Designing a minibinder against ZapA

The site on ZapA, a cell division protein from Bacillaceae, posed a problem of mixed chemistry. A binder had to cover nonpolar side chains spread over helices and strands while accommodating the acids, lysines and exposed backbone around them.

Target sequence: MSEQNRKRISVDIYGHQYTIIGDENSSDIRLVASMVDSKMKEISQCNPCLDTNKLAILTAVNIVNDYLKLKAEHDTLKRDYESLLIKLEQKEEKLKNG

Starting 88-residue minibinder: MVFKFELDDDDDDDDDIKELLEALEEVLDELEEYIDENVDEEEKKELKEDIKEIKNMLKKFEDDDADGNAVFQAVLLVPFIMMKLDKS

Co-folded model of the target and the binder:
Amino acid sequence: MSEQNRKRISVDIYGHQYTIIGDENSSDIRLVASMVDSKMKEISQCNPCLDTNKLAILTAVNIVNDYLKLKAEHDTLKRDYESLLIKLEQKEEKLKNG
Amino acid sequence: MVFKFELDDDDDDDDDIKELLEALEEVLDELEEYIDENVDEEEKKELKEDIKEIKNMLKKFEDDDADGNAVFQAVLLVPFIMMKLDKS
């Protein structure tokens, strides 16, 4: 009877109320619901004829693609930064020896 | 942002849904590859189980297309995975 374990949290997304069941804390669940709601509204402006199920699926596709693209850009920037540090160190050695 | 689907002209909503579900499964596979390459073994296991649960929910929706709530539950789990990735 004690600690049952899955939480049930109601959120409003795109004009509808849904119950989310999970182990996550309520503030994280509400943050995620807010992010999905905002993204669905953004995508619906570009795709006004999609029904809610299609819109939700497309929203998830875009969320994953945007995340992976951002991570790839971050990895590239990190690699470029490290390369510039190596070039700066090499330039400092030349000036010191010269 | 990439919106490659032009779904407005099709008469058959079931074909559009299947195309979108296939697209989602494809990007989840890409996310799983990212996790395999970038996440420690302990955290990787939990994240891959979460992705598997999403795929199971989508498969149930595809097999029983009357359950729109399952689609939303699956979609909401996607950003949770990314929140977990960013915290680790």

All structures and binding outcomes here were computed, and none was checked by experiment. Each candidate was made from the reference, the best design at that point, and compared with it. Mutations always refer to the binder.

1. D16Q/M82V/M83F changed Asp16, which formed a salt bridge with target Lys54, and two methionines in helix 3. Met82 lay against target Ile63, Val64 and Tyr67, and Met83 against target Asp28 and Val32. Predicted binding was essentially unchanged, and the starting design remained the reference. Gln16 hydrogen-bonded to the same lysine, while Val82 and Phe83 kept their predecessors' partners, suggesting that the replacements did similar work.

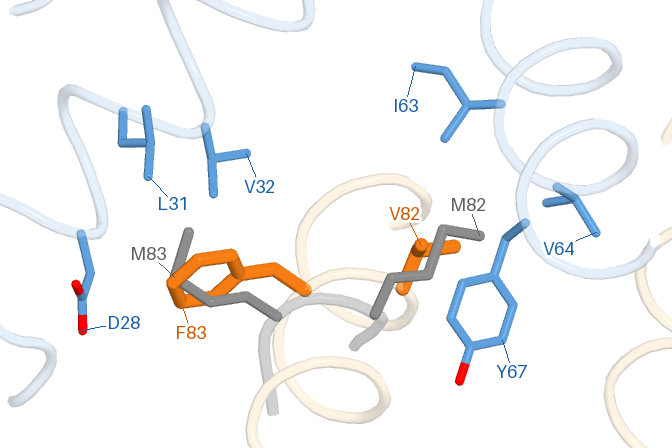
M82V/M83F near target Asp28, Val32, Ile63, Val64 and Tyr67, with old side chains gray, new ones orange and target residues blue. The close-ups each come from a single predicted structure, whose polar contacts are dashed; the text follows the consensus of the predictions, so the two can differ.

2. V2T/V78W/D86Y altered Val2, whose backbone hydrogen-bonded to target Asn62, and Val78, which grazed target Ala60, Ile63 and Val64. Asp86 had a hydrogen bond to target Tyr67 and a salt bridge to target Lys71. The modelled interface deteriorated sharply. Trp78 rested on target Ala60 and Val64, but Thr2 lost steady contact and Tyr86 only brushed the target tyrosine. The added bulk probably could not replace the lost polar bonds.

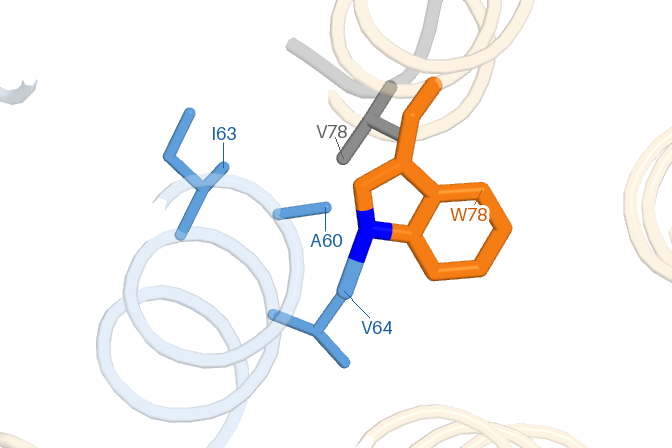
V78W beside target Ala60, Ile63 and Val64.

3. D13H/M82D/K87L replaced Asp13, paired with target Lys54 but close to target Asp51; Met82, on target Ile63, Val64 and Tyr67; and Lys87, which had no steady partner. This candidate was predicted to bind much worse. His13 touched the lysine without a salt bridge, Leu87 found no partner, and Asp82 retained only the tyrosine. Placing a carboxylate beside a nonpolar patch was a likely cost.

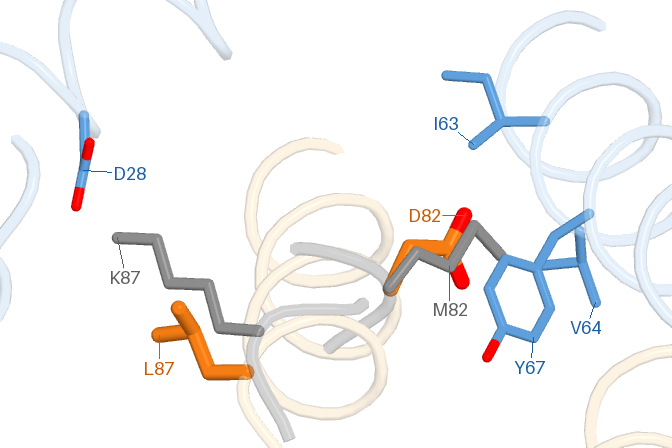
M82D/K87L with target Asp28, Ile63, Val64 and Tyr67.

4. V2S/N69Q/L76V changed Val2, backbone-bonded to target Asn62; Asn69, in faint contact with target Tyr18; and Leu76, against target Ile13, Ile20 and Val36. Predicted binding improved, and this became the reference. Ser2 had no steady contact, but Gln69 lay on target Tyr18 and hydrogen-bonded to the backbone of target Thr19. Val76 kept only target Ile20, which binder Gln73 now also reached. A longer amide and a smaller hydrophobic residue may together have seated helix 3 better against the strand.

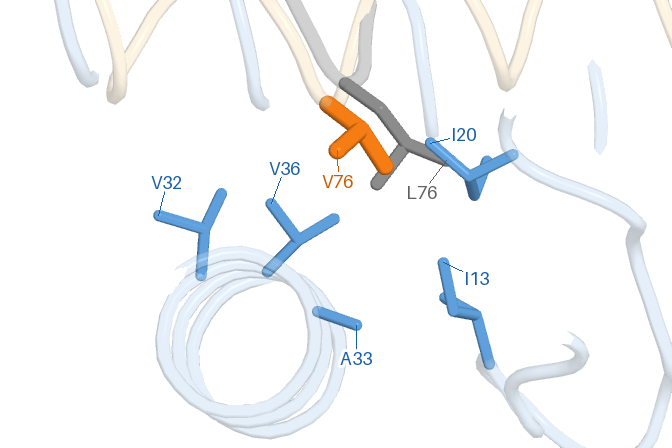
L76V among target Ile13, Ile20, Val32, Ala33 and Val36.

5. L31V/Q73K/V75L altered Leu31, on target Val64 and Tyr67; Gln73, which touched target Ile20 and bonded to the backbone of target Ile21; and Val75, on target Val36, Ala56 and Ala60. The modelled interaction became far weaker. Val31 shifted to target Leu68, and Leu75 added target Met40 and Thr59. However, Lys73 lost steady contact and binder Gln69 lost its backbone bond, so detachment from the strand may have outweighed the extra packing.

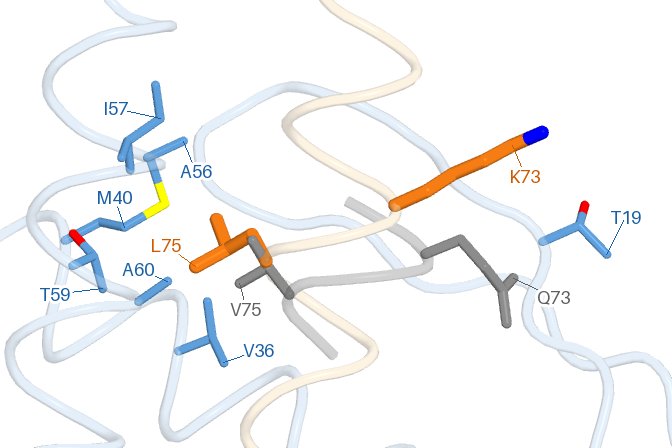
V75L/Q73K with target Thr19, Val36, Met40, Ala56, Thr59 and Ala60.

6. L24K/F61K/Q69L replaced Leu24, on target Ile57, Ala60 and Val61; Phe61, on target Asn53; and Gln69, bonded to the backbone of target Thr19. Predicted binding fell steeply, and no reliable bound arrangement emerged. There were no new contacts to interpret, but lysine would plausibly suit the nonpolar surroundings of binder position 24 poorly, and leucine's side chain cannot hydrogen-bond.

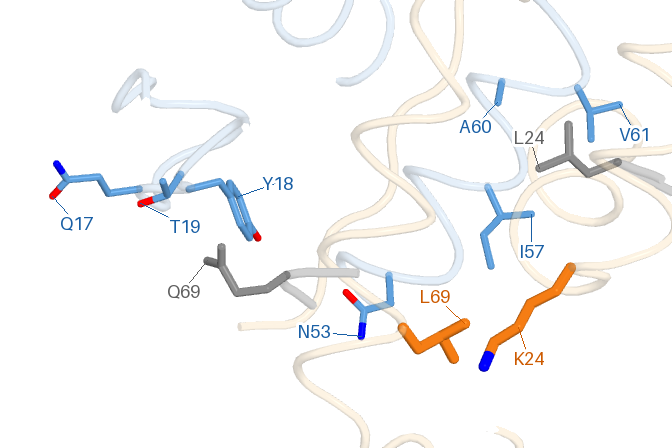
L24K/Q69L laid onto the reference pose, near target Tyr18, Thr19, Ile57, Ala60 and Val61.

7. Q69N/M82P/M83F shortened Gln69, the partner of target Tyr18 and Thr19. It also replaced Met82, on target Ile63, Val64 and Tyr67, and Met83, which skimmed target Asp28 and Val32. The candidate was predicted to bind worse. Phe83 met the aspartate, Pro82 kept only the tyrosine, and neither Asn69 nor binder Gln73 bonded to the strand. Shorter reach and proline's tendency to disrupt helices were both plausible causes.

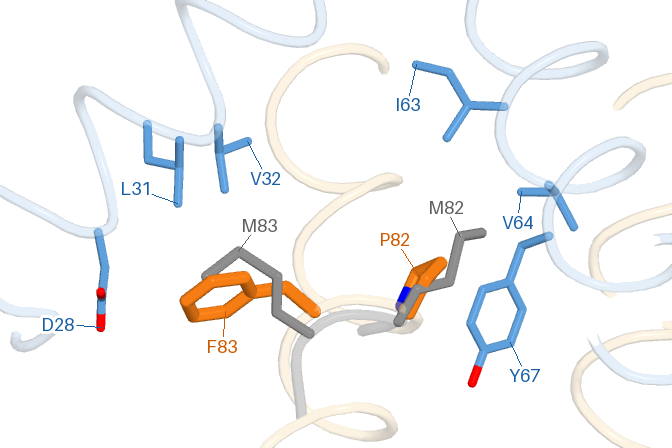
M82P/M83F near target Asp28, Val32, Ile63, Val64 and Tyr67.

8. D16E/N38D/K84E changed Asp16 and Lys84, salt-bridged to target Lys54 and Glu24 respectively, and Asn38, which had no steady contact. Predicted binding was greatly reduced. Glu16 preserved its bridge, but Asp38 sat near target Asp75 and Glu84 near target Glu24. Repulsion between these acids probably contributed, and both binder glutamines, Gln69 and Gln73, lost their backbone bonds.

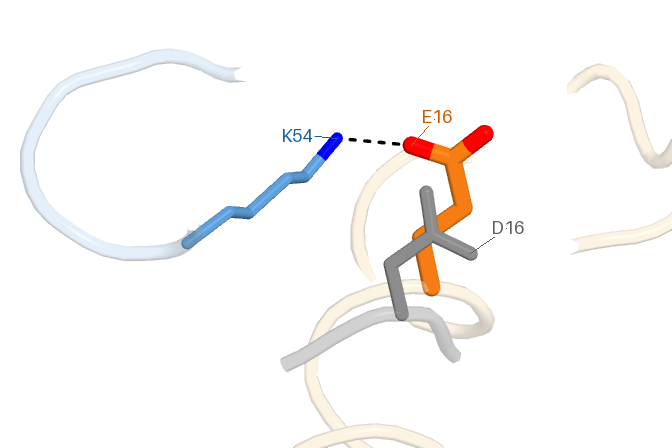
D16E beside target Lys54.

9. L24S/F72V/L85W replaced Leu24, on target Ile57, Ala60 and Val61; Phe72, among target Ile13, Tyr18, Met40, Thr52 and Ala56; and Leu85, on target Tyr67. The modelled interface deteriorated severely, and the binder could not be placed with confidence. This second loss of Leu24 hinted at a need for nonpolar bulk there, although the other mutations could have contributed.

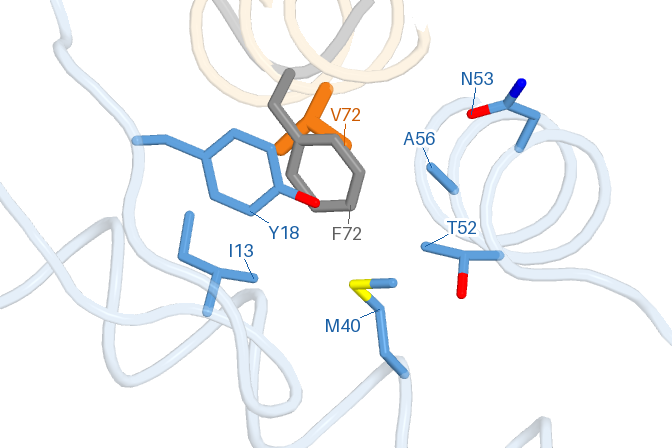
F72V among target Ile13, Tyr18, Met40, Thr52 and Ala56.

10. Y34F/V76A/V78I altered Tyr34, on target Leu68 and Lys71; Val76, on target Ile20; and Val78, loosely touching target Ala60, Ile63 and Val64. The modelled interaction weakened. Phe34 kept its partners and added target Tyr67, while Ile78 remained marginal. Ala76 only grazed target Ile13 and Ile20, and binder Gln69 lost its backbone bond. Alanine may have been too small to support packing against the strand.

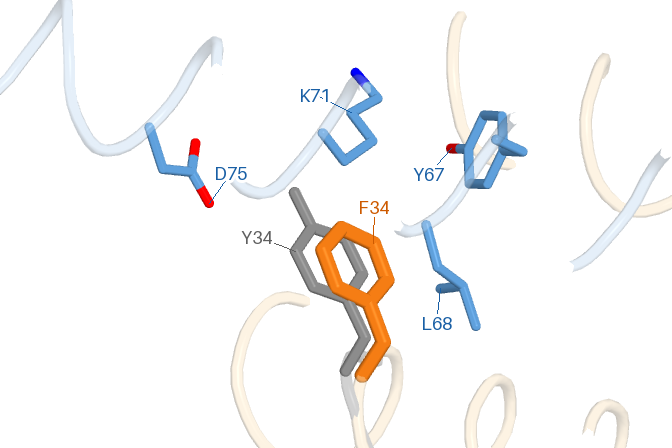
Y34F beside target Tyr67, Leu68, Lys71 and Asp75.

11. I17L/D67V/M82A changed Ile17, against target Lys54; Asp67, a loop residue just reaching target Tyr18; and Met82, on target Ile63, Val64 and Tyr67. Predicted binding was reduced. Leu17 kept its contact, Val67 had no steady one, and Ala82 held only the tyrosine, to which binder Asp86 no longer hydrogen-bonded. Poorer coverage of the two aliphatic target residues was a likely factor.

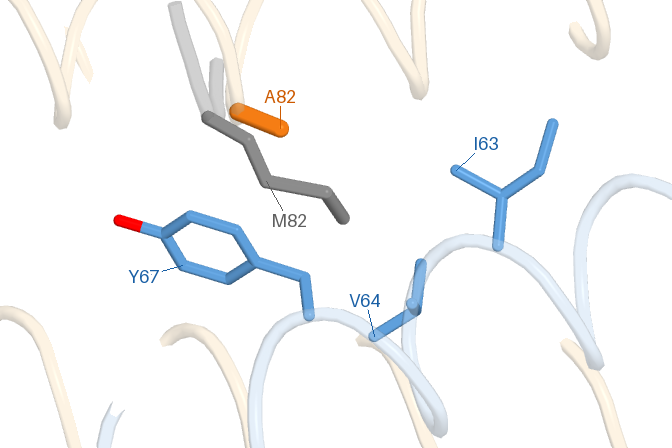
M82A facing target Ile63, Val64 and Tyr67.

12. I17V/F72L/F80A trimmed Ile17, on target Lys54; Phe72, in the pocket around target Ile13 and Met40; and Phe80, across target Glu24, Asp28, Ile29 and Val32. This candidate was predicted to bind worse. Val17 kept the lysine, Leu72 retained only target Ile13 and Tyr18, and Ala80 scarcely reached target Val32. Reduced burial probably mattered, but its cost could not be assigned to either ring alone.

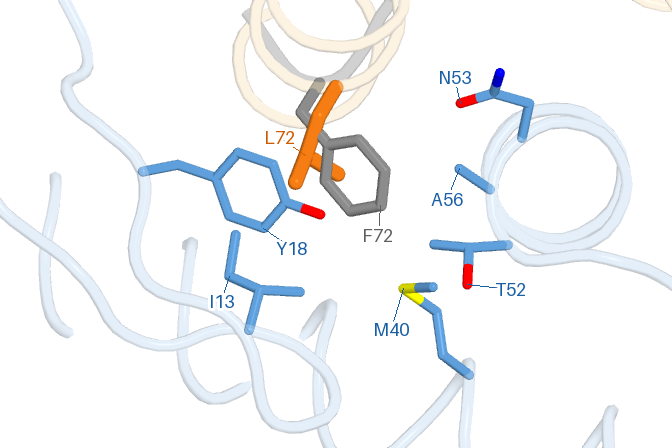
F72L with target Ile13, Tyr18, Met40, Thr52 and Ala56.

13. L20I/L31I/D86L replaced Leu20, on target Lys54, Ile57 and Leu58; Leu31, on target Val64 and Tyr67; and Asp86, bonded to target Tyr67 and Lys71. The modelled interaction grew much weaker, leaving no dependable pose. Leucine could not supply the aspartate's polar bonds, and a β-branched side chain may have fitted binder position 31 poorly, as valine might have in candidate 5.

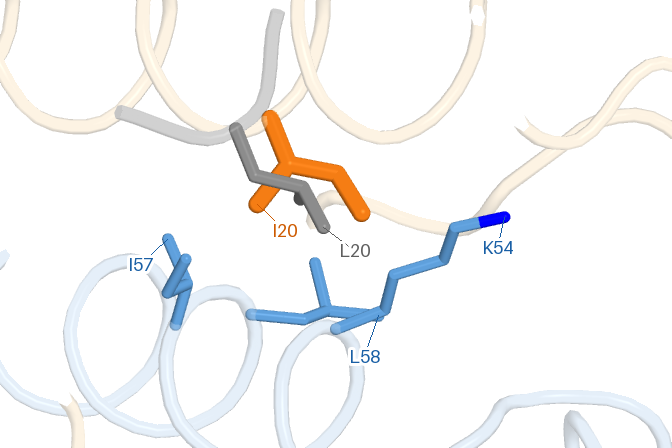
L20I near target Lys54, Ile57 and Leu58.

14. Q73S/M82F/L85S altered Gln73, bonded to the backbone of target Ile21; Met82, on target Ile63, Val64 and Tyr67; and Leu85, also on that tyrosine. Predicted binding dropped substantially. Phe82 kept the methionine's partners, but Ser85 made only slight contact, Ser73 shifted to target Tyr18, and binder Gln69 lost its backbone bond. The serines were probably too short for their roles, though strain from the new ring remained possible.

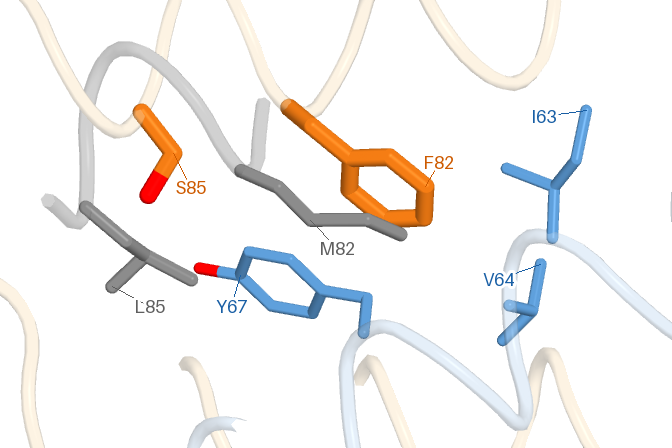
M82F/L85S beside target Ile63, Val64 and Tyr67.

15. M1Q/L20I/F72D changed Met1, which had no steady contact; Leu20, on target Lys54, Ile57 and Leu58; and Phe72, in the pocket around target Ile13 and Met40. Predicted binding stayed about level, so the reference was kept. Gln1 remained free, and Ile20 lost only the target leucine. Asp72 and the backbone of binder Gly68 both hydrogen-bonded to target Asn53, perhaps offsetting the lost ring packing and binder Gln69's lost backbone bond. This argued against blaming L20I alone for candidate 13, or treating Phe72 as indispensable.

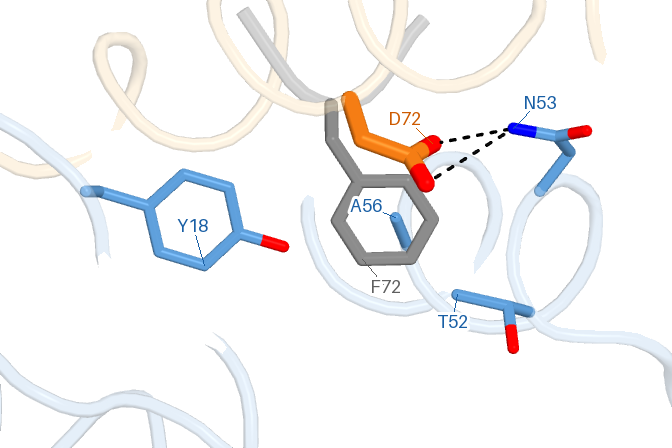
F72D with the old binder laid onto the new pose, near target Tyr18, Thr52, Asn53 and Ala56.

16. D40K/E46K/F61M replaced Asp40 and Glu46, neither in steady contact with the target, and Phe61, which rested on target Asn53. The modelled interface improved, making this the reference. None of the new side chains touched the target steadily, but the backbone of binder Ala66 gained a hydrogen bond to target Asn53. Removing the ring may have let that loop settle, or the acidic binder's reduced negative charge may have helped. The contacts did not resolve which.

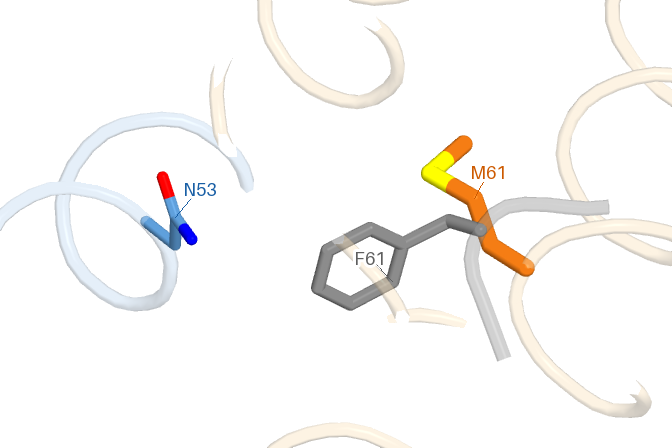
F61M near target Asn53.

Candidate 16 was the best design overall. It carried V2S/D40K/E46K/F61M/N69Q/L76V, had a confidently modelled interface, and was predicted to bind better than the starting design.

Final sequence: MSFKFELDDDDDDDDDIKELLEALEEVLDELEEYIDENVKEEEKKKLKEDIKEIKNMLKKMEDDDADGQAVFQAVVLVPFIMMKLDKS

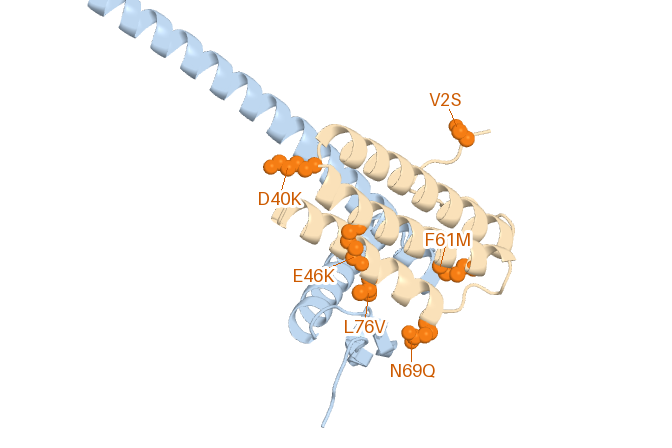
The whole final complex, with the target pale blue, the binder pale orange and side chains that differ from the start as orange spheres.

Because mutations came in groups, preferences at single positions remained inferences. The predictions favored a nonpolar face on binder helix 1, with Leu20, Leu24, Val27 and Leu31 covering the target helix from Ile57 to Tyr67. In helix 3, they favored valines at 75 and 76, Phe80 over target Val32, Leu85 on target Tyr67, and methionine or valine at 82 to cover target Ile63 and Val64. Binder position 72 accepted either phenylalanine in the pocket or aspartate bonded to target Asn53.

Around this core, the predictions favored binder Gln69 and Gln73 reaching the backbone of target Thr19 and Ile21, and a binder backbone bond to target Asn53. The favored charges were binder Asp13 and Asp16 by target Lys54, Lys84 by target Glu24, and Asp86 by target Tyr67. They disfavored combinations that put polar residues at binder position 24, shrank 82 to alanine or made it proline or aspartate, replaced Leu31, Gln73 or Asp86, or set acids beside target Glu24 and Asp75.